Fitting a minibinder to a peptidase A2 domain-containing protein

A binder at this site had to cover a chemically mixed surface, where nonpolar side chains lay among charged groups, amides and exposed backbone. Burying nonpolar surface is generally favorable, but taking water away from a polar group has a cost unless a suitable partner replaces it. The target was a peptidase A2 domain-containing protein from Cyanophyceae, and the design was a 76-residue minibinder.

Target sequence: MGTHQYTFLDSNIPPIPLLSVHLATPGLEPRRTIETQAILDTGSDCTLIPLPLLMQVNARIIGRSMRIPVAGNNAIAIPHLVGLQFDQYNLAGIEVFSCPIDDIGELLIIGRDLMNRYRIEFDGQNLAFTIF

Starting binder sequence: ELEILESFLKEMEEAVEAGDLDRAEKVAEKYKDKLNSLPLPEAKILAKMIKQPNVPKEVTYSQMIQFSEEMIAQLN

Structure prediction before any mutation:
Amino acid sequence: MGTHQYTFLDSNIPPIPLLSVHLATPGLEPRRTIETQAILDTGSDCTLIPLPLLMQVNARIIGRSMRIPVAGNNAIAIPHLVGLQFDQYNLAGIEVFSCPIDDIGELLIIGRDLMNRYRIEFDGQNLAFTIF
Amino acid sequence: ELEILESFLKEMEEAVEAGDLDRAEKVAEKYKDKLNSLPLPEAKILAKMIKQPNVPKEVTYSQMIQFSEEMIAQLN
């Protein structure tokens, strides 16, 4: 169980639930890991990761690209297998989609494909969220 | 555009199989503009892969091969 504080990006923007995560080479003994942050986004069907980050950890391309709507445009998404670590969880291989930075920027988006695996509490009054 | 992708894939696979990263880099530069000019948005992603910082070159070339194989499969 991990409780996290919301993050203030700008004084004029409501704070957002950013989760610290490690991306890793898929498998039980990952060769590469990087630490980054991801937003928990119930409005996203799938988990989207900037292509350069998936390349940095040598994530595995596992299928054909597809087009998905991102911010009113159709972006090309490439399915990858990647390791994901946060709190007590160590997922050795999950399917995520990469998009170029031009389409999604540098933001990692954890979508419902991953969020629905966990009980998550968003406490807006305390600006905190908990993954059980 | 299939012809350009197949030529790129063949030359890159040969360089990587030989363990010749200098040759692989020359292949990437030779095809960068050709791939970027194709009417396939997917081909532009290959050109972007070449320029990603903080990625070991052997990983970059392996990822380009994997993605090229998937693009060719989609076109066939």
């Amino acid at each position: 169980m991990g409780t996290h504080q919301y993050t203030f990006l700008d004084s004029n923007i409501p704070p957002i639930p950013l989760l610290s995560v490690h991306l890793a080479t898929p498998g039980l003994e990952p060769r590469r890991t990087i630490e980054t942050q991801a937003i928990l986004d119930t409005g996203s069907d799938c988990t989207l990761i900037p292509l350069p980050l998936l390349m940095q950890v040598n994530a595995r391309i596992i299928g054909r690209s597809m087009r998905i709507p991102v911010a009113g445009n159709n972006a090309i998404a490439i399915p990858h297998l990647v390791g994901l670590q946060f709190d007590q969880y160590n997922l050795a291989g999950i399917e995520v989609f990469s998009c170029p930075i031009d389409d999604i920027g540098e933001l990692l988006i954890i979508g419902r494909d991953l969020m629905n695996r966990y009980r998550i509490e968003f406490d807006g009054q305390n600006l905190a969220f908990t993954i059980f | 555009e299939l012809e350009i992708l197949e030529s790129f894939l063949k030359e890159m696979e040969e360089a990587v199989e030989a363990g010749d990263l200098d040759r692989a880099e020359k292949v990437a530069e030779k095809y960068k503009d050709k791939l970027n000019s194709l009417p396939l948005p997917e081909a532009k992603i290959l050109a972007k892969m070449i320029k990603q910082p903080n990625v070991p070159k052997e990983v970059t070339y392996s990822q380009m091969i994997q993605f090229s194989e998937e693009m060719i499969a989609q076109l066939n």

The binder met the target with helix 3, helix 4 and the loop between them. Each step made one edit to the working design, meaning the best design so far. All structures were predicted, and each outcome came from comparing computed interfaces rather than from measurement.

1. N54S shortened a binder loop residue that rested against target Q56. The N54S form was predicted to perform worse than the working design and was set aside. Serine made a hydrogen bond to target Q56 in place of the packing. That bond may have been worth less than the contact it replaced, since water competes well for exposed polar groups.

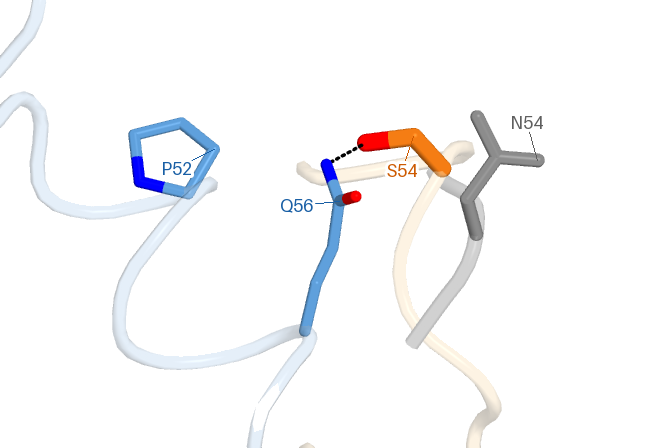
N54S near target P52 and Q56, with the old side chain gray, the new one orange and target residues blue. Dashes in these pictures mark polar contacts in a single prediction; some don't hold up in repeat predictions, and the text doesn't count them.

2. T60I replaced a helix 4 threonine that touched target M55. Bearing this edit, the binder was predicted to bind with about the same strength, so threonine stayed. Isoleucine also touched target M55. Elsewhere, binder E42, I45 and V59 gained packing, while binder Q63 lost its hydrogen bond to the backbone of target A59. These changes may have offset one another.

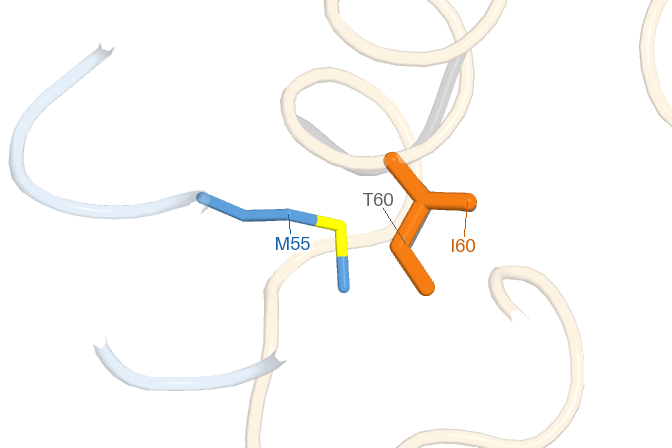
T60I beside target M55.

3. Consider Q63D, in helix 4, where glutamine hydrogen-bonded to target N58 and the backbone of target A59. The edit hurt predicted binding severely and was rejected. The binder could no longer be placed reliably, leaving no new contacts to inspect. A plausible cause was the negative charge, which would be costly to bury near target M55 and backbone carbonyls.

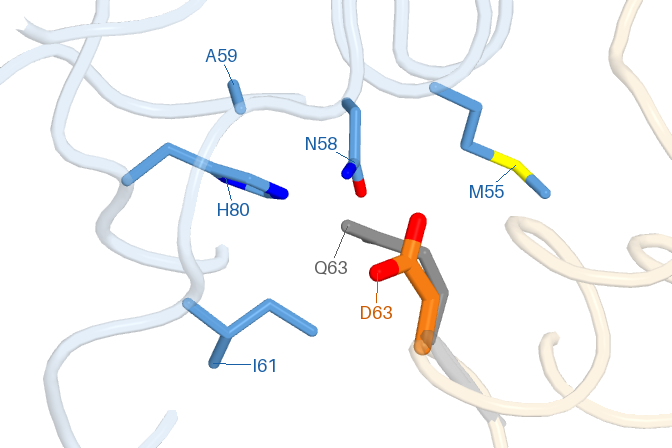
Q63D with target M55, N58, A59, I61 and H80.

4. F67V removed a helix 4 aromatic ring that lay against target S65 and I78. The computed outcome for engagement of the target was a large loss, and phenylalanine was retained. Valine touched target I61 instead, and binder Q63 lost its bond to the target backbone. The short, branched side chain probably could not span the distance to the strand carrying target I78.

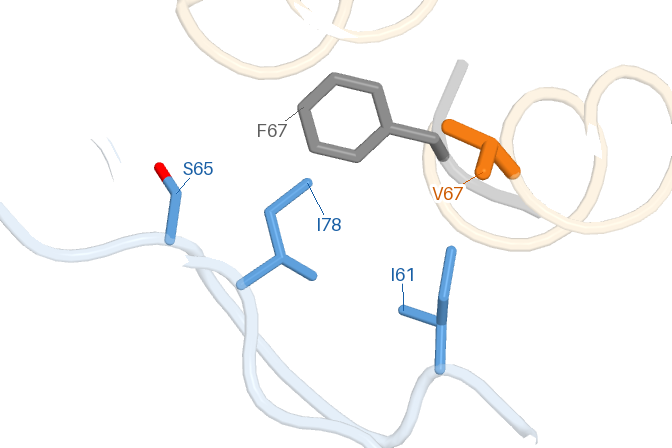
F67V with target I61, S65 and I78.

5. F67W enlarged that same ring, which had covered target S65 and I78. The prediction marked this as probably a worse binder, and it was not kept. Tryptophan reached target I61 and I78 but gave up S65. Holding on to I78 may explain why it cost less than valine, although the larger ring apparently fitted less well than phenylalanine.

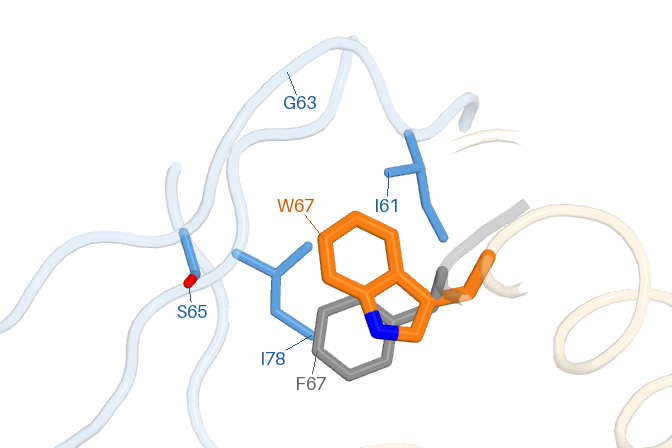
F67W with target I61, G63, S65 and I78.

6. P56W replaced a loop proline that only grazed target R32. In the model, the edit strongly disfavored complex formation, so proline stayed. Tryptophan settled on target L51, P52 and M55, and the binder shifted. New salt bridges formed, but binder Q52 lost target P52 and M55, and binder I45 lost target P100. The bulky ring seemed to win its place by disturbing an existing fit, and losing proline may also have loosened the loop.

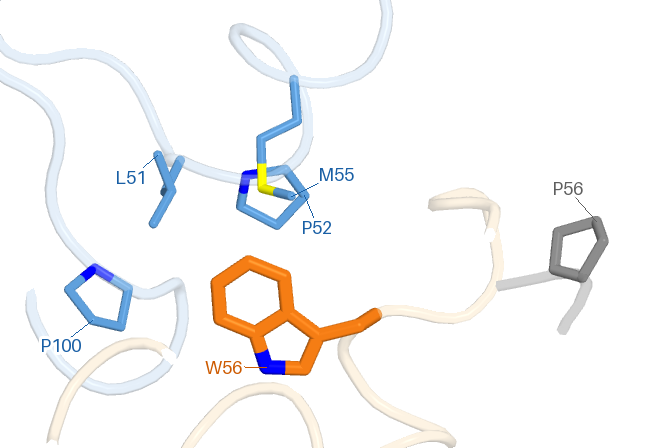
P56W with target L51, P52, M55 and P100.

7. M49L changed a helix 3 methionine that sat against L51 and M55 on a target helix. The L form was predicted to perform worse than the working design and was dropped. Leucine touched the same residues, so the contacts did not explain the loss. Perhaps the flexible, unbranched methionine followed this surface more closely.

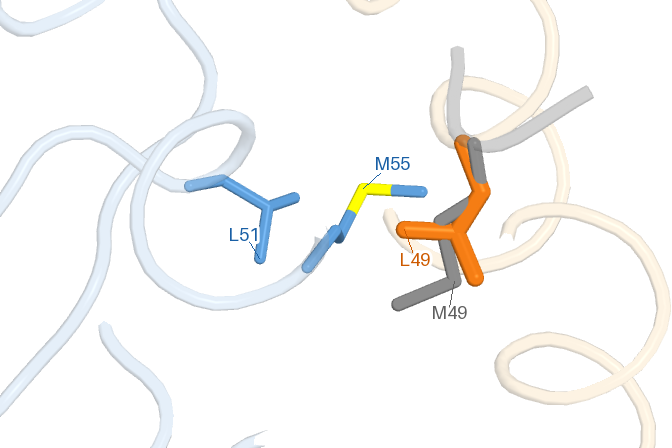
M49L beside target L51 and M55.

8. Q66I altered a helix 4 glutamine that leaned on target I61 and hydrogen-bonded to its backbone. With this edit, the binder's expected binding strength was essentially unchanged, and glutamine remained. Isoleucine found no lasting contact, and binder Q63 lost its bond to the backbone of target A59. These backbone bonds therefore appeared to add little net stability.

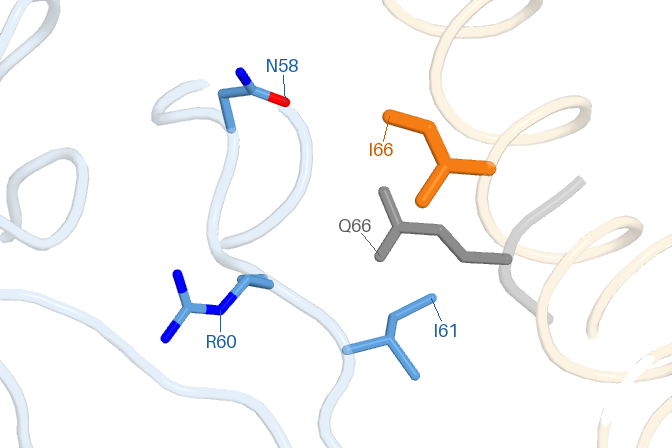
Q66I with target N58, R60 and I61.

9. Take I45K, in helix 3, where isoleucine nestled against target I76, I78 and P100. The edit greatly weakened predicted binding and was discarded. No dependable arrangement of the complex emerged. Lysine probably failed because it brought a charged amino group to a nonpolar patch that could not replace the water around it.

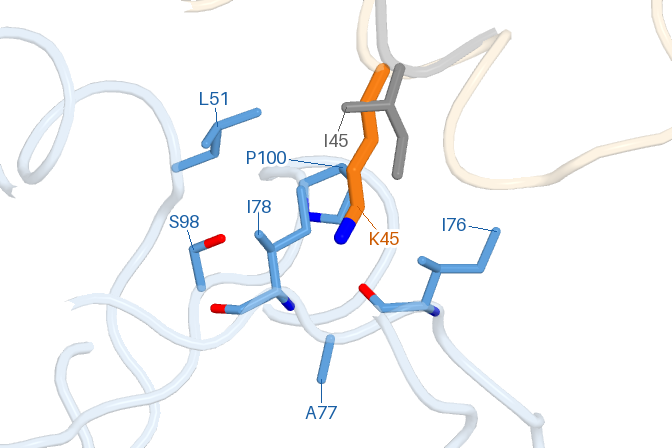
I45K with target L51, I76, I78 and P100.

10. E42Q neutralized a helix 3 glutamate that formed a salt bridge with target R67 and touched target I76. The modelled outcome for engagement was a large loss, so glutamate was kept. The prediction did not settle on a position for the binder. Because glutamine is nearly the same size and shape, the missing negative charge was a likely contributor, though there were no contacts to confirm this.

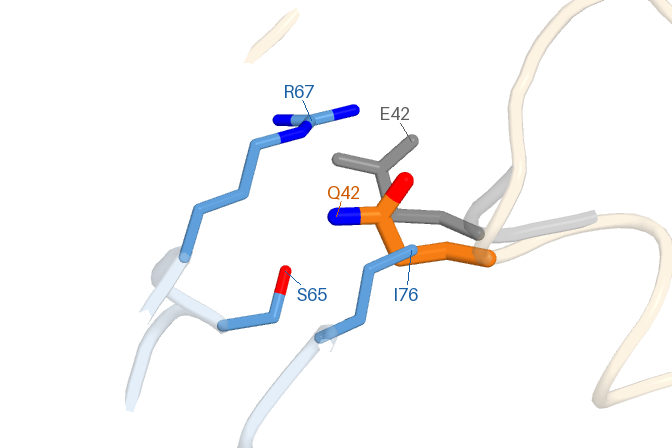
E42Q with target S65, R67 and I76.

11. M49W put a large aromatic side chain where the helix 3 methionine met target L51 and M55. The prediction pointed to a much worse binder, and the edit was rejected. The variant had no trustworthy binding geometry. A rigid indole was probably too bulky for the space between the binder and target helices.

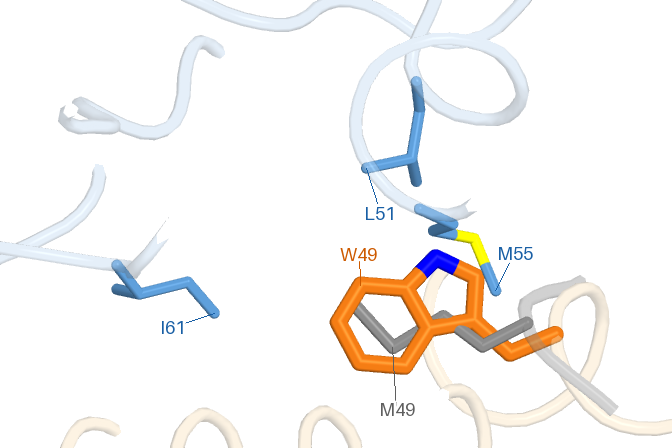
M49W with target L51, M55 and I61.

12. Q52Y replaced a loop glutamine that lay over target P52 and M55. The edit was predicted to favor complex formation, and it entered the working design. Tyrosine kept those contacts and extended to target L51. Its flat ring probably covered this nonpolar patch better than an amide did. P56W had reached the same residues, but only with a shift of the binder, whereas position 52 already faced them.

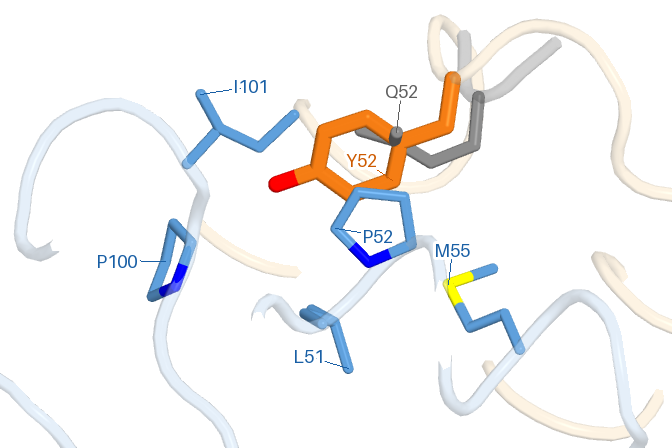
Q52Y with target L51, P52, M55, P100 and I101.

13. E42R reversed the charge of the helix 3 glutamate, which now hydrogen-bonded to target S65 as well as pairing with R67 and touching I76. The E42R form performed worse than the working design in the prediction and was not adopted. Arginine bonded to target S65 and its backbone and still touched I76, but it brought a positive charge close to R67. Binder I45 also lost target I78. Repulsion probably contributed to the loss, while the bonds to S65 may explain why arginine was less damaging than glutamine had been.

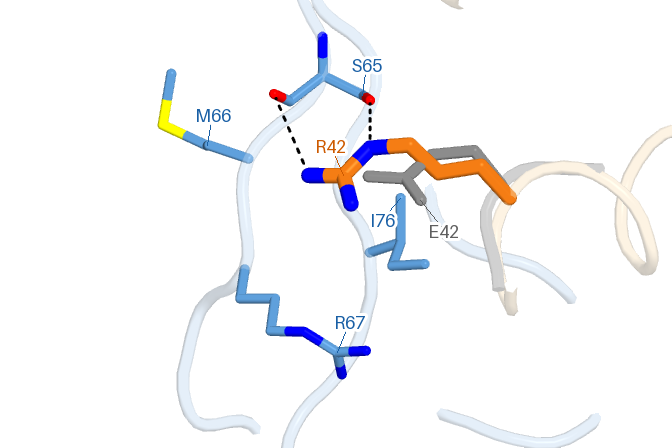
E42R with target S65, M66, R67 and I76.

14. F67S put a small polar residue in place of the helix 4 ring, then resting on target I78. Bearing this edit, the binder was predicted to bind far less strongly, and phenylalanine stayed. Serine merely brushed target I61. Salt bridges also disappeared between binder E42 and target R67 and between binder E58 and target R32. As with valine, removing the ring seemed to leave a gap and unsettle contacts elsewhere.

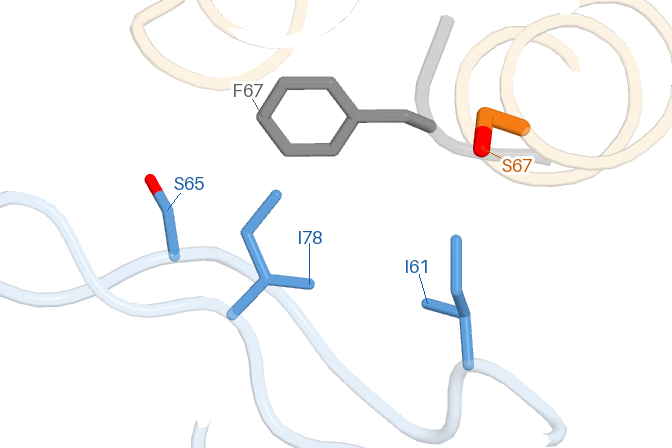
F67S with target I61, S65 and I78.

15. Now consider Q63T, at the helix 4 glutamine that touched target M55 and hydrogen-bonded to target N58 and the A59 backbone. The edit helped predicted binding and was carried forward with Q52Y. Threonine kept only the M55 contact, while binder N54 and V55 gained packing against target Q56 and binder E42 lost its bond to target S65. A compact, neutral side chain may have let the loop sit closer. Since the glutamine's hydrogen bonds proved dispensable, charge became the more persuasive explanation for Q63D.

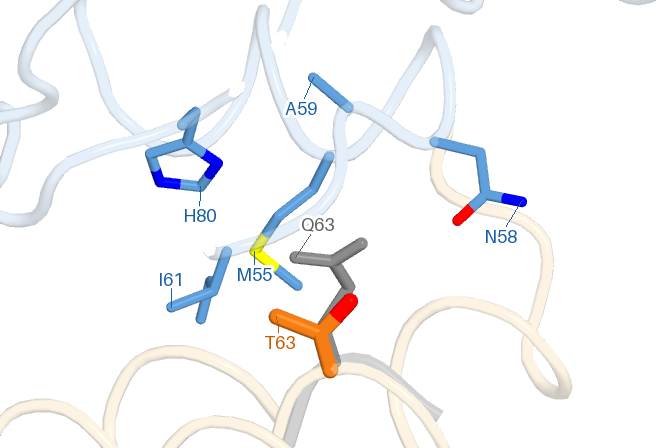
Q63T with target M55, N58, A59, I61 and H80.

16. V59H changed a helix 4 valine that contacted target M55 and N58. The computed outcome for engagement was an improvement, and the edit joined the working design. Histidine stayed against target N58 and hydrogen-bonded to the backbone of target M55 and Q56, although binder I45 lost target I78 and binder N54 lost target Q56. Carbonyls near the end of a helix often lack partners within it, and the imidazole probably supplied a donor that valine could not.

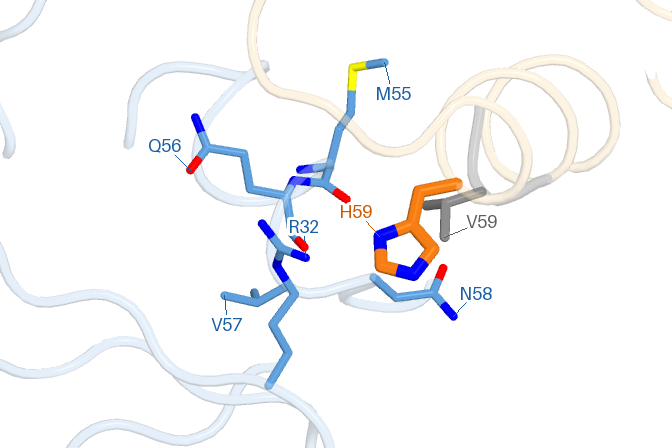
V59H with target R32, M55, Q56, V57 and N58.

17. M49W was tried again, now on the Q52Y/Q63T/V59H background, where methionine still touched target L51 and M55. The prediction again indicated a far worse binder, and methionine remained. As before, no reliable complex was found. The surrounding edits had apparently made no room for tryptophan.

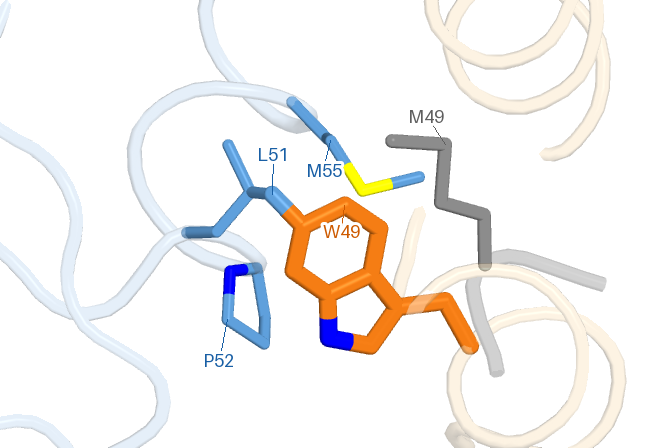
M49W with target L51, P52 and M55.

18. E70Y replaced a helix 4 glutamate that lay against target G63. In the model, the edit left complex formation about as favorable as before, and it was not carried forward. Tyrosine spread along target I61, I62, G63 and R64. The wider contact brought no evident benefit, perhaps because this stretch offered no pocket in which to bury a ring.

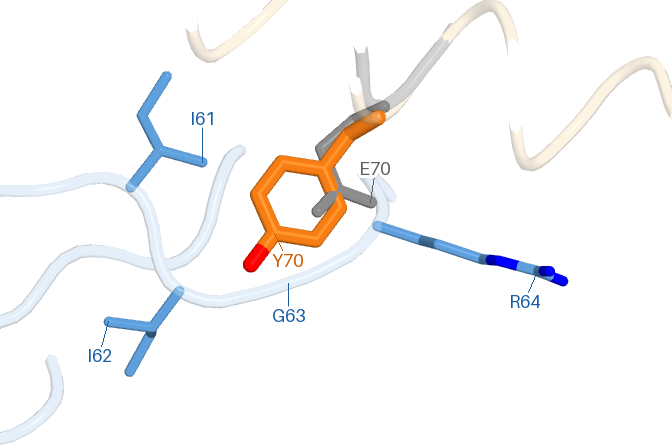
E70Y with target I61, I62, G63 and R64.

The best design overall was Q52Y/V59H/Q63T. It was predicted to be a far better binder than the starting design, and its interface was modelled with confidence.

Final binder sequence: ELEILESFLKEMEEAVEAGDLDRAEKVAEKYKDKLNSLPLPEAKILAKMIKYPNVPKEHTYSTMIQFSEEMIAQLN

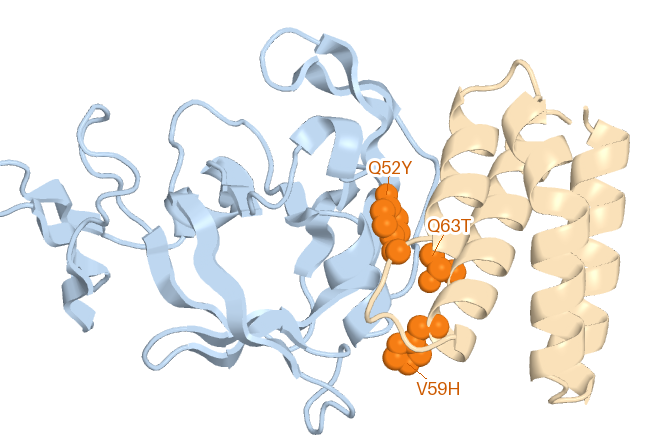
The final complex, with the target pale blue, the binder pale orange and the side chains that differ from the start as orange spheres.

The predictions favored a binder with a closely fitted nonpolar core: isoleucine at 45 against target I76 and P100, flexible methionine at 49 against target L51 and M55, and phenylalanine at 67 reaching target I78. Around the target helix carrying M55, they favored an aromatic ring at binder position 52, a small neutral threonine at 63, and a histidine at 59 able to hydrogen-bond to the backbone. Glutamate was preferred at binder position 42, near target R67, although that salt bridge was not evident in the final model. Asparagine at 54 and proline at 56 were also preferred to the alternatives tried.

The predictions argued against lysine at binder position 45, aspartate at 63, loss of the acid at 42, branching or bulk at 49, a large ring at 56, and either shrinking or enlarging the side chain at 67. Binder positions 60, 66 and 70 tolerated the more hydrophobic residues tried but gained nothing from them, so added contact alone was a poor guide to predicted binding.